An isoleucine in a cysteine- and glycine-containing loop stands out at the binding site of the target, an archaeal DUF1858 domain-containing protein. The starting design, a helical minibinder of 86 residues, surrounds it with mostly nonpolar side chains. All structures and effects on binding described here are computed rather than measured, and they may be mistaken.

Target sequence: MKTEKKNKNNITKEITFTELMKKHSNAANILFESGLHCIGCGMAMYETLEQGCMAHGMNMKQINELIKKLNKGK

Starting design: SNLSEREFMREADRFFARYEPGAPPEMLRLARRFFRVLQRNAHLSREEMFRRFRRRFEREMSEDELIVNFQMALAQFNQLRRELRQ

Here is the predicted structure of the unmutated complex.
Amino acid sequence: MKTEKKNKNNITKEITFTELMKKHSNAANILFESGLHCIGCGMAMYETLEQGCMAHGMNMKQINELIKKLNKGK
Amino acid sequence: SNLSEREFMREADRFFARYEPGAPPEMLRLARRFFRVLQRNAHLSREEMFRRFRRRFEREMSEDELIVNFQMALAQFNQLRRELRQ
């Protein structure tokens, strides 16, 4: 049996904003370019990317496109 | 463009109105505080700017909150500066 460690640090819609910002130095710019610009709101530390995007009126298609950008620009 | 801090903050208020229509007043007050700190330290590296930002706000928020707020504010701050140069 093959024992193989698969390291997949893919960003998913379930990542929190805190985790995202720690992992991805350019995430804030990508979020802004995609329409998620919430300065001064004190983003909930444990709010997920999906939750924040939906609160800003994004549909699932837009969320999936954002996730692709975040994973590509890592 | 060589704007005074007062002039920059006027432009920031217009920026907030464009990008955050309907933002609660308390959110706008906090955003202004973030932009003012960033503007005063805009000549420094990103890391040095974060250290100044942390020093200013560490009694008001956790380290994780500092990280998130700094990165979100810096992205918007840099966008405003780009718009002012065009």
């Amino acid at each position: 049996m093959k024992t193989e460690k698969k390291n997949k640090n893919n960003i998913t819609k379930e990542i929190t904003f805190t985790e995202l910002m720690k992992k991805h130095s350019n995430a804030a710019n990508i979020l802004f370019e995609s329409g998620l610009h919430c300065i001064g709101c004190g983003m909930a530390m444990y709010e997920t990317l999906e939750q924040g995007c939906m609160a800003h009126g994004m549909n699932m298609k837009q969320i999936n496109e954002l996730i692709k950008k975040l994973n590509k620009g890592k | 463009s060589n704007l005074s801090e007062r002039e920059f903050m006027r432009e920031a208020d217009r920026f907030f109105a464009r990008y955050e229509p309907g933002a609660p007043p308390e959110m706008l007050r906090l955003a202004r505080r973030f932009f003012r700190v960033l503007q005063r330290n805009a000549h420094l590296s990103r890391e040095e700017m974060f250290r100044r930002f942390r020093r200013r706000f560490e009694r008001e928020m956790s380290e994780d909150e500092l990280i998130v707020n700094f990165q979100m504010a810096l992205a918007q701050f840099n966008q405003l500066r780009r718009e002012l140069r065009q």

That isoleucine is Ile39, and the site extends from its loop onto target helices bearing Thr18, Met21, Ala28 and Phe32. The binder's first two helices cover the loop, while its fourth runs across the helical surface. Each candidate makes substitutions in the template, the best binder so far, which is initially the starting design.

## Candidate 1: E65K+Q71I

In binder helix 4, Glu65 rests against target Met45, while Gln71 contacts target Met21 and hydrogen-bonds to its backbone. Predicted affinity falls with E65K+Q71I. Lys65 only grazes target Ala44, and Ile71 keeps the Met21 contact but has no side-chain group for the hydrogen bond. Either loss could be responsible.

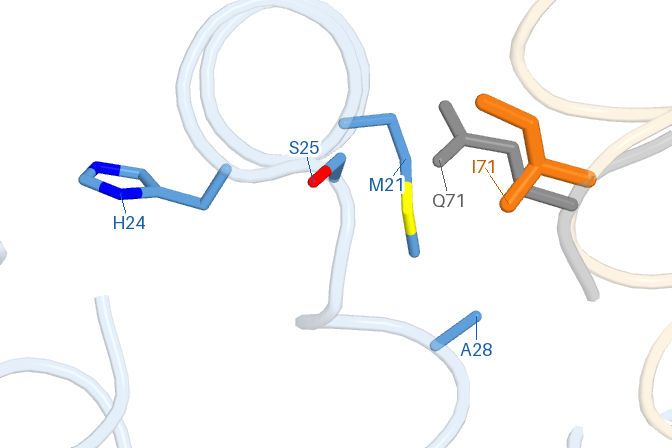
Q71I is shown near target Met21 and Ala28, with the old side chain gray, the new one orange and target residues blue. In every panel, a dashed line is a polar contact in that particular model; the text counts only contacts that most of the models share.

## Candidate 2: L30K+Q76L

Binder Leu30 in helix 2 touches target Gly40, and Gln76 in helix 4 lies against target Phe32, His37 and Ile39. The score is essentially unchanged, and the template stays. Leu76 keeps the same neighbors, Lys30 has no stable partner, and hydrogen bonds to target His37 and Cys38 disappear. A new contact between binder Phe34 and Ile39 may compensate.

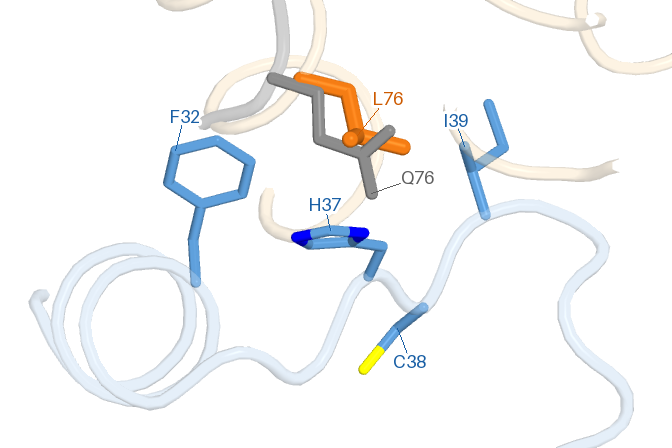
Q76L is shown among target Phe32, His37, Cys38 and Ile39.

## Candidate 3: Q71R+A75G

Gln71, bonded to target Met21, changes together with Ala75, which sits one helical turn away against target Ala28 and Asn29. The calculation strongly disfavors the pair and yields no reliable binding geometry. Arginine may fit poorly beside Met21, and glycine may loosen the helix while removing a packing methyl group.

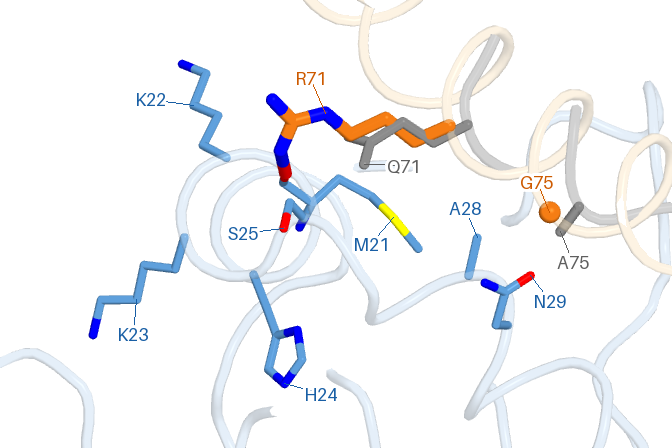
Q71R+A75G is shown with target Met21, Ala28 and Asn29.

## Candidate 4: R46N+Q79V

Arg46 in binder helix 3 brushes target Ser25, and Gln79 in helix 4 contacts target Phe32. Predicted affinity holds roughly level, and neither substitution is kept. Asn46 has no persistent contact, while Val79 still meets Phe32, suggesting that this packing does not require an amide.

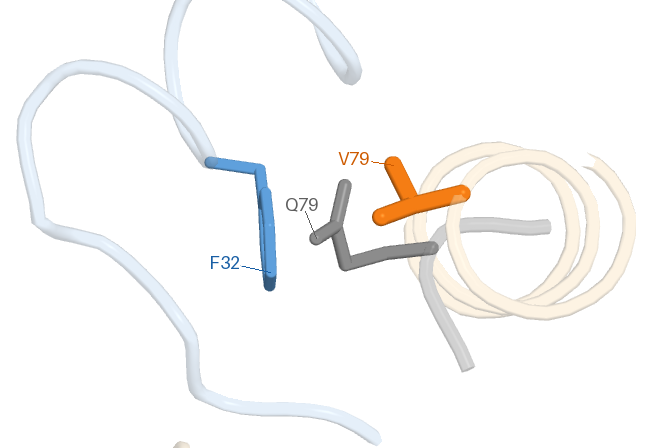
Q79V is shown beside target Phe32.

## Candidate 5: E20I+D64L

Glu20, in a binder loop, hydrogen-bonds to the backbone of target Cys38. Asp64 in helix 4 touches target Thr18 and forms a salt bridge with target Lys22. This candidate is inferior by the score. Ile20 now meets target His37, and Leu64 meets target Thr18 and Met45. Binder Gln76 picks up a bond to Cys38, but these gains apparently do not repay the lost polar interactions.

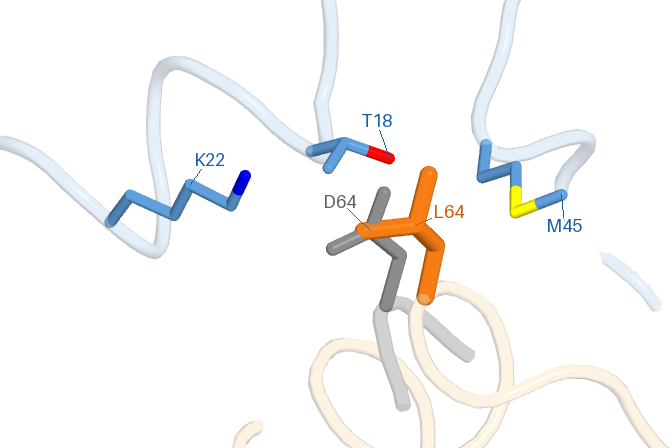
D64L is shown with target Thr18, Lys22 and Met45.

## Candidate 6: Y19F+F34Y

Tyr19 in binder helix 1 lies against target Phe32 and His37, with a backbone hydrogen bond to the latter, and Phe34 in helix 2 touches target Gly40. The calculation shows no clear preference, so the template stands. Phe19 preserves the tyrosine's interactions, implying that the hydroxyl is dispensable, while Tyr34 shifts to target Ile39.

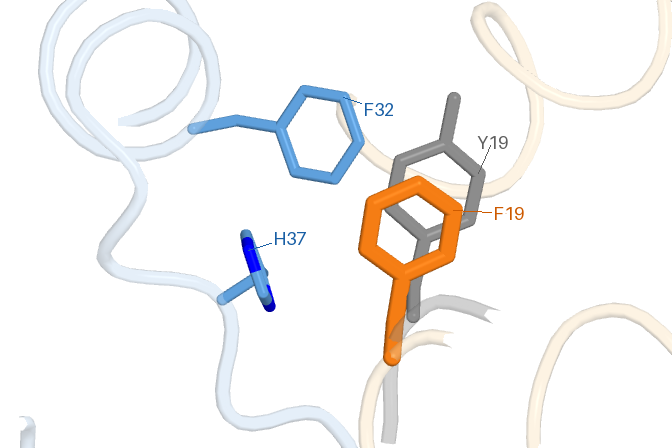
Y19F is shown against target Phe32 and His37.

## Candidate 7: Q71M+A75M

Methionine replaces both Gln71, the partner of target Met21, and Ala75, which faces target Ala28 and Asn29. Predicted affinity falls, and the binder cannot be placed with confidence. Although flexible, methionine cannot reproduce the amide's hydrogen bond and may be too long for position 75.

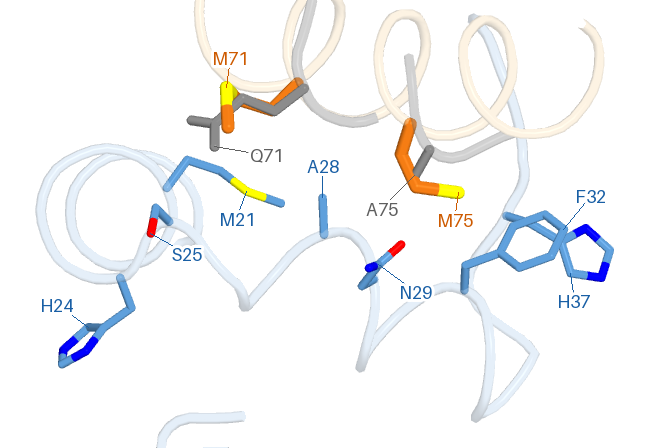
Q71M+A75M is shown near target Met21, Ala28, Asn29 and Phe32.

## Candidate 8: F35L+A75Y

Phe35 in binder helix 2 helps enclose target Ile39, while Ala75 abuts target Ala28 and Asn29. By the score, F35L+A75Y is far inferior. No dependable arrangement emerges, so crowding by the tyrosine ring and thinner cover over Ile39 are only possible explanations.

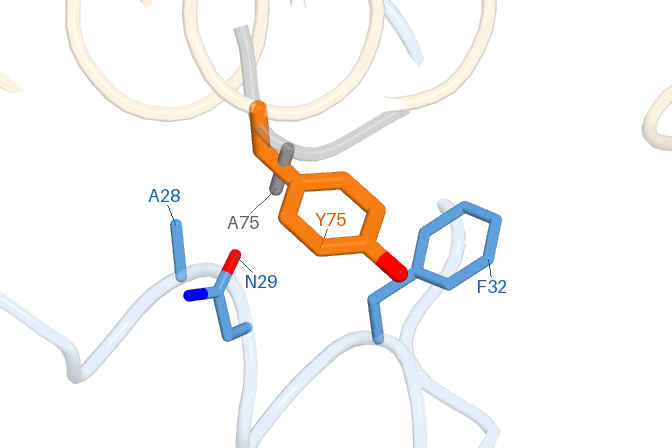
A75Y is shown with target Ala28, Asn29 and Phe32.

## Candidate 9: Q71L+A75L

Leucines take the places of Gln71, at target Met21, and Ala75, at target Ala28 and Asn29. Predicted affinity falls sharply, leaving the modelled complex uncertain. Leucine generally suits helices, so the likelier problems are the missing hydrogen-bonding group and added bulk at the interface.

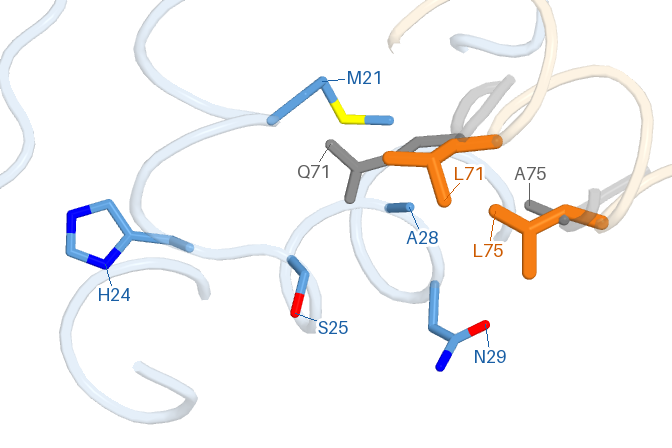
Q71L+A75L is shown beside target Met21, Ser25, Ala28 and Asn29.

## Candidate 10: S62Q+D64P

Binder Ser62 lies in a loop without lasting target contact, and nearby Asp64 engages target Thr18 and Lys22. The pair is disfavored by the calculation. Gln62 also finds no partner, and Pro64 retains Thr18 without the salt bridge. The lost charge or proline's backbone constraint may account for the decline.

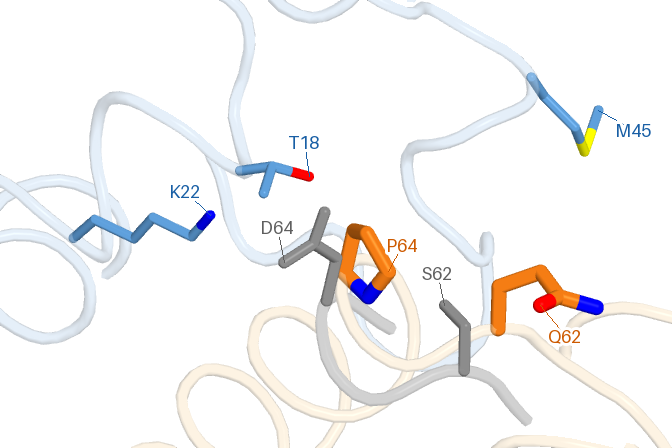
S62Q+D64P is shown with target Thr18, Lys22 and Met45.

## Candidate 11: R46K+A75K

Lysine replaces Arg46, in marginal contact with target Ser25, and Ala75, set against target Ala28 and Asn29. The result is far inferior by the score, with no trustworthy placement of the binder. Because R46K is conservative and peripheral, the long, charged side chain at position 75 is the more plausible cause, though it is not tested alone.

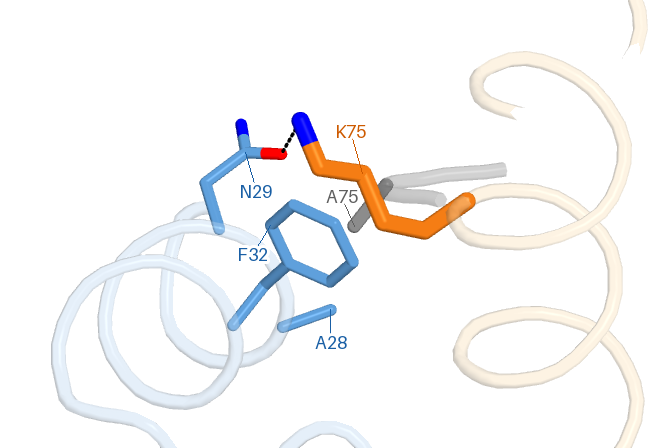
A75K is shown near target Ala28, Asn29 and Phe32.

## Candidate 12: Q71I+A75Y

This pairing removes the Gln71 amide that bonds to target Met21 and puts a ring where Ala75 meets target Ala28 and Asn29. The calculation disfavors it, and its contacts cannot be assigned reliably. A lost hydrogen bond and crowding are again reasonable suspects.

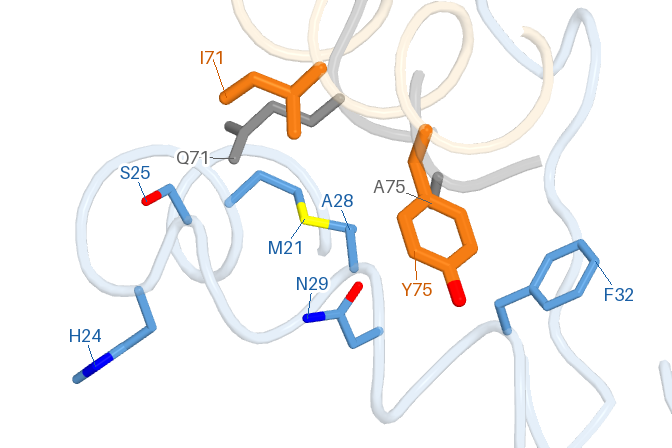
Q71I+A75Y is shown with target Met21, Ala28, Asn29 and Phe32.

## Candidate 13: A17E+E20A

Ala17 in binder helix 1 has no stable target contact, whereas Glu20 bonds to the backbone of target Cys38. Predicted affinity rises, and A17E+E20A becomes the template. Glu17 stays off the interface, and Ala20 settles against target Ile39. Binder Gln76 takes over bonding to Cys38, and Met72 reaches target Leu31, although Ile67 leaves target Lys22. The benefit may come from nonpolar packing on Ile39 while the loop backbone keeps a polar partner.

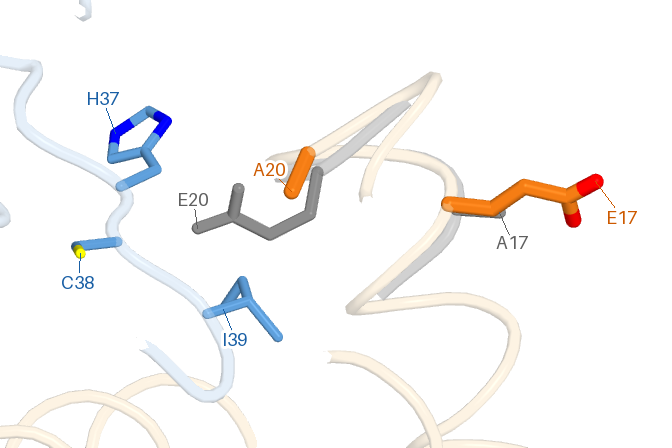
A17E+E20A is shown with target His37, Cys38 and Ile39.

## Candidate 14: D64I+E65F

In the new template, Asp64 still engages target Thr18 and Lys22, while Glu65 has no consistent partner. Making both hydrophobic is strongly disfavored by the calculation, and no credible binding geometry results. The pair removes the charge that complements Lys22 and may leave nonpolar surface exposed to water.

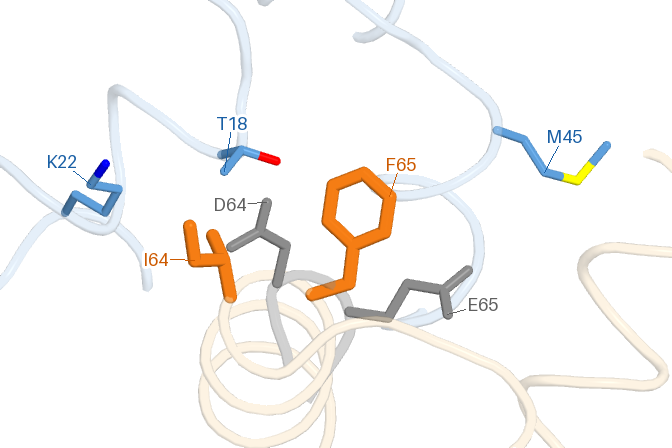
D64I+E65F is shown near target Thr18, Lys22 and Met45.

## Candidate 15: M27L+A75L

Met27 in binder helix 2 touches target Gly40, and Ala75 remains against target Ala28 and Asn29. With leucine at both positions, predicted affinity falls steeply and the binder's position is unresolved. Gln71 is intact here, which strengthens the inference that position 75 has little room.

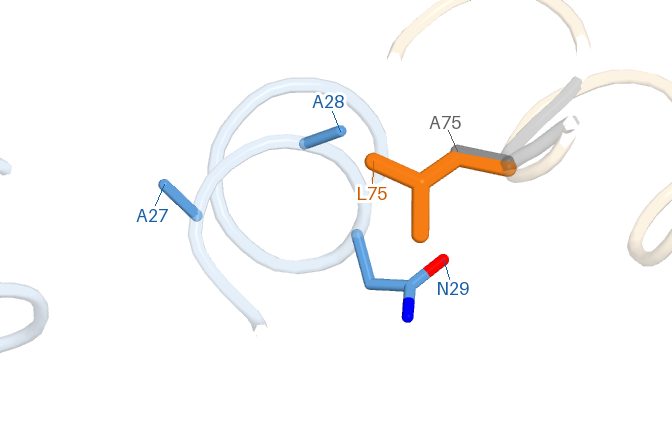
A75L is shown near target Ala27, Ala28 and Asn29, with the variant laid onto the template's pose.

## Candidate 16: M27Y+Q71L

Met27, beside target Gly40, now changes along with Gln71, the hydrogen-bond partner of target Met21. The candidate is inferior by the score. Tyr27 spans target Gly40 and Cys41, while Leu71 touches Met21 without bonding to it. That loss, shared by every replacement of Gln71, probably outweighs the added packing.

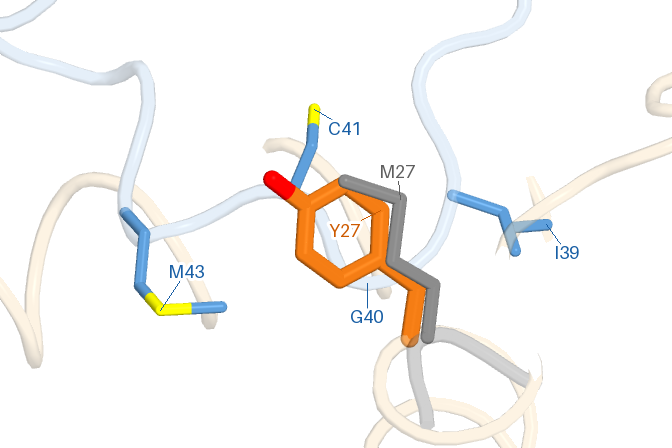
M27Y is shown with target Ile39, Gly40, Cys41 and Met43.

## Candidate 17: L28A+Q76I

Binder Leu28 in helix 2 makes no sustained target contact, whereas Gln76 touches target Phe32 and Ile39 and bonds to the Cys38 backbone. A large fall in predicted affinity follows. Ile76 contacts target Phe32, His37 and Ile39 but cannot form the bond, and binder Phe16 and Ala20 lose Ile39. Since leucine at position 76 is tolerated in candidate 2, on the earlier template, isoleucine's branching near the backbone or weaker internal packing from L28A may also matter.

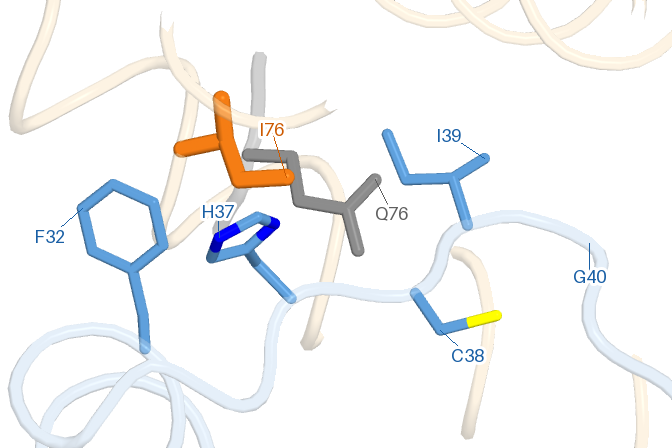
Q76I is shown among target Phe32, His37, Cys38 and Ile39.

## Candidate 18: A20L+Q76H

Binder Ala20 touches target Ile39, and Gln76 lies against target Phe32 and Ile39 while bonding to Cys38. A20L+Q76H is superior by the score and is carried forward. Leu20 covers target His37 as well as Ile39. His76 keeps the backbone bond and nestles against Phe32, His37, Cys38 and Ile39, suggesting that its ring usefully combines polarity with a broad packing surface. Binder Phe34 and Phe35 gain contact with Ile39, while Tyr19 loses its bond to His37. The substitutions' separate contributions are unresolved.

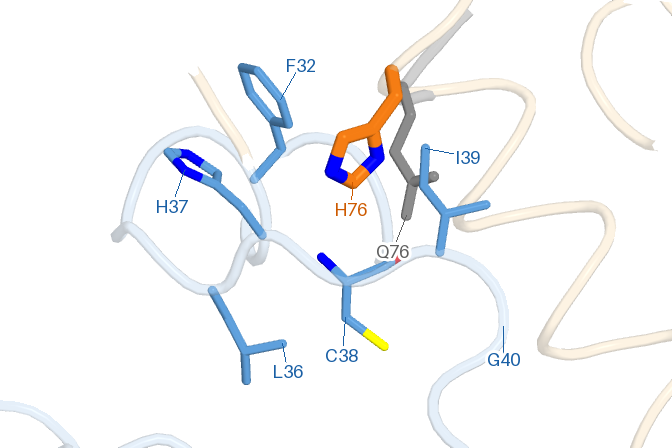
Q76H is shown with target Phe32 and the loop from Leu36 to Gly40.

## What the target favors

The best design overall is candidate 18, which carries A17E+E20L+Q76H relative to the start. It is far superior to the starting design by the score, and its interface is predicted with confidence.

Final design: SNLSEREFMREADRFFERYLPGAPPEMLRLARRFFRVLQRNAHLSREEMFRRFRRRFEREMSEDELIVNFQMALAHFNQLRRELRQ

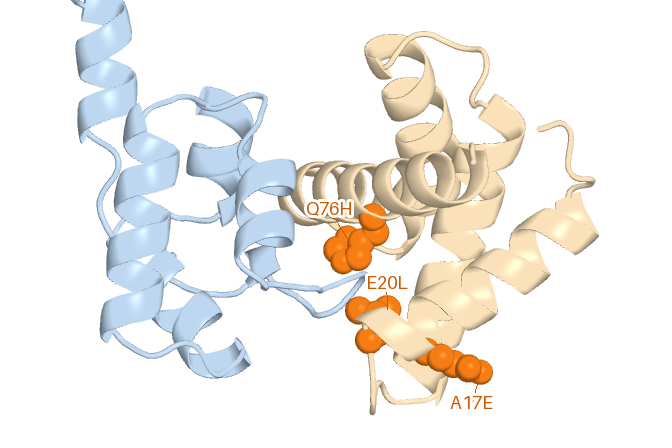
The final complex is shown with the target pale blue, the binder pale orange and the side chains of A17E+E20L+Q76H as orange spheres.

The predictions favor a nonpolar enclosure for target Ile39, built from binder Phe16, Leu20, Ala31, Phe34 and Phe35, with aromatic residues at binder positions 15 and 19 against target Phe32. At position 76 they favor a side chain that both packs and hydrogen-bonds to the target Cys38 backbone, with histidine faring best alongside Leu20.

Along binder helix 4, the preferred design keeps hydrophobic Val68 and Met72 on target Met21, the Gln71 amide on that residue's backbone, and small Ala75 against target Ala28 and Asn29. Aspartate remains preferred at position 64, although its salt bridge is absent from the final model and so may not be the whole reason. Binder positions 30, 46 and 79 appear more permissive.

Because the substitutions come in pairs, these preferences are inferences. The calculations argue most consistently against replacing Ala75 with glycine or anything larger, giving up the Gln71 hydrogen bond, and making position 64 nonpolar.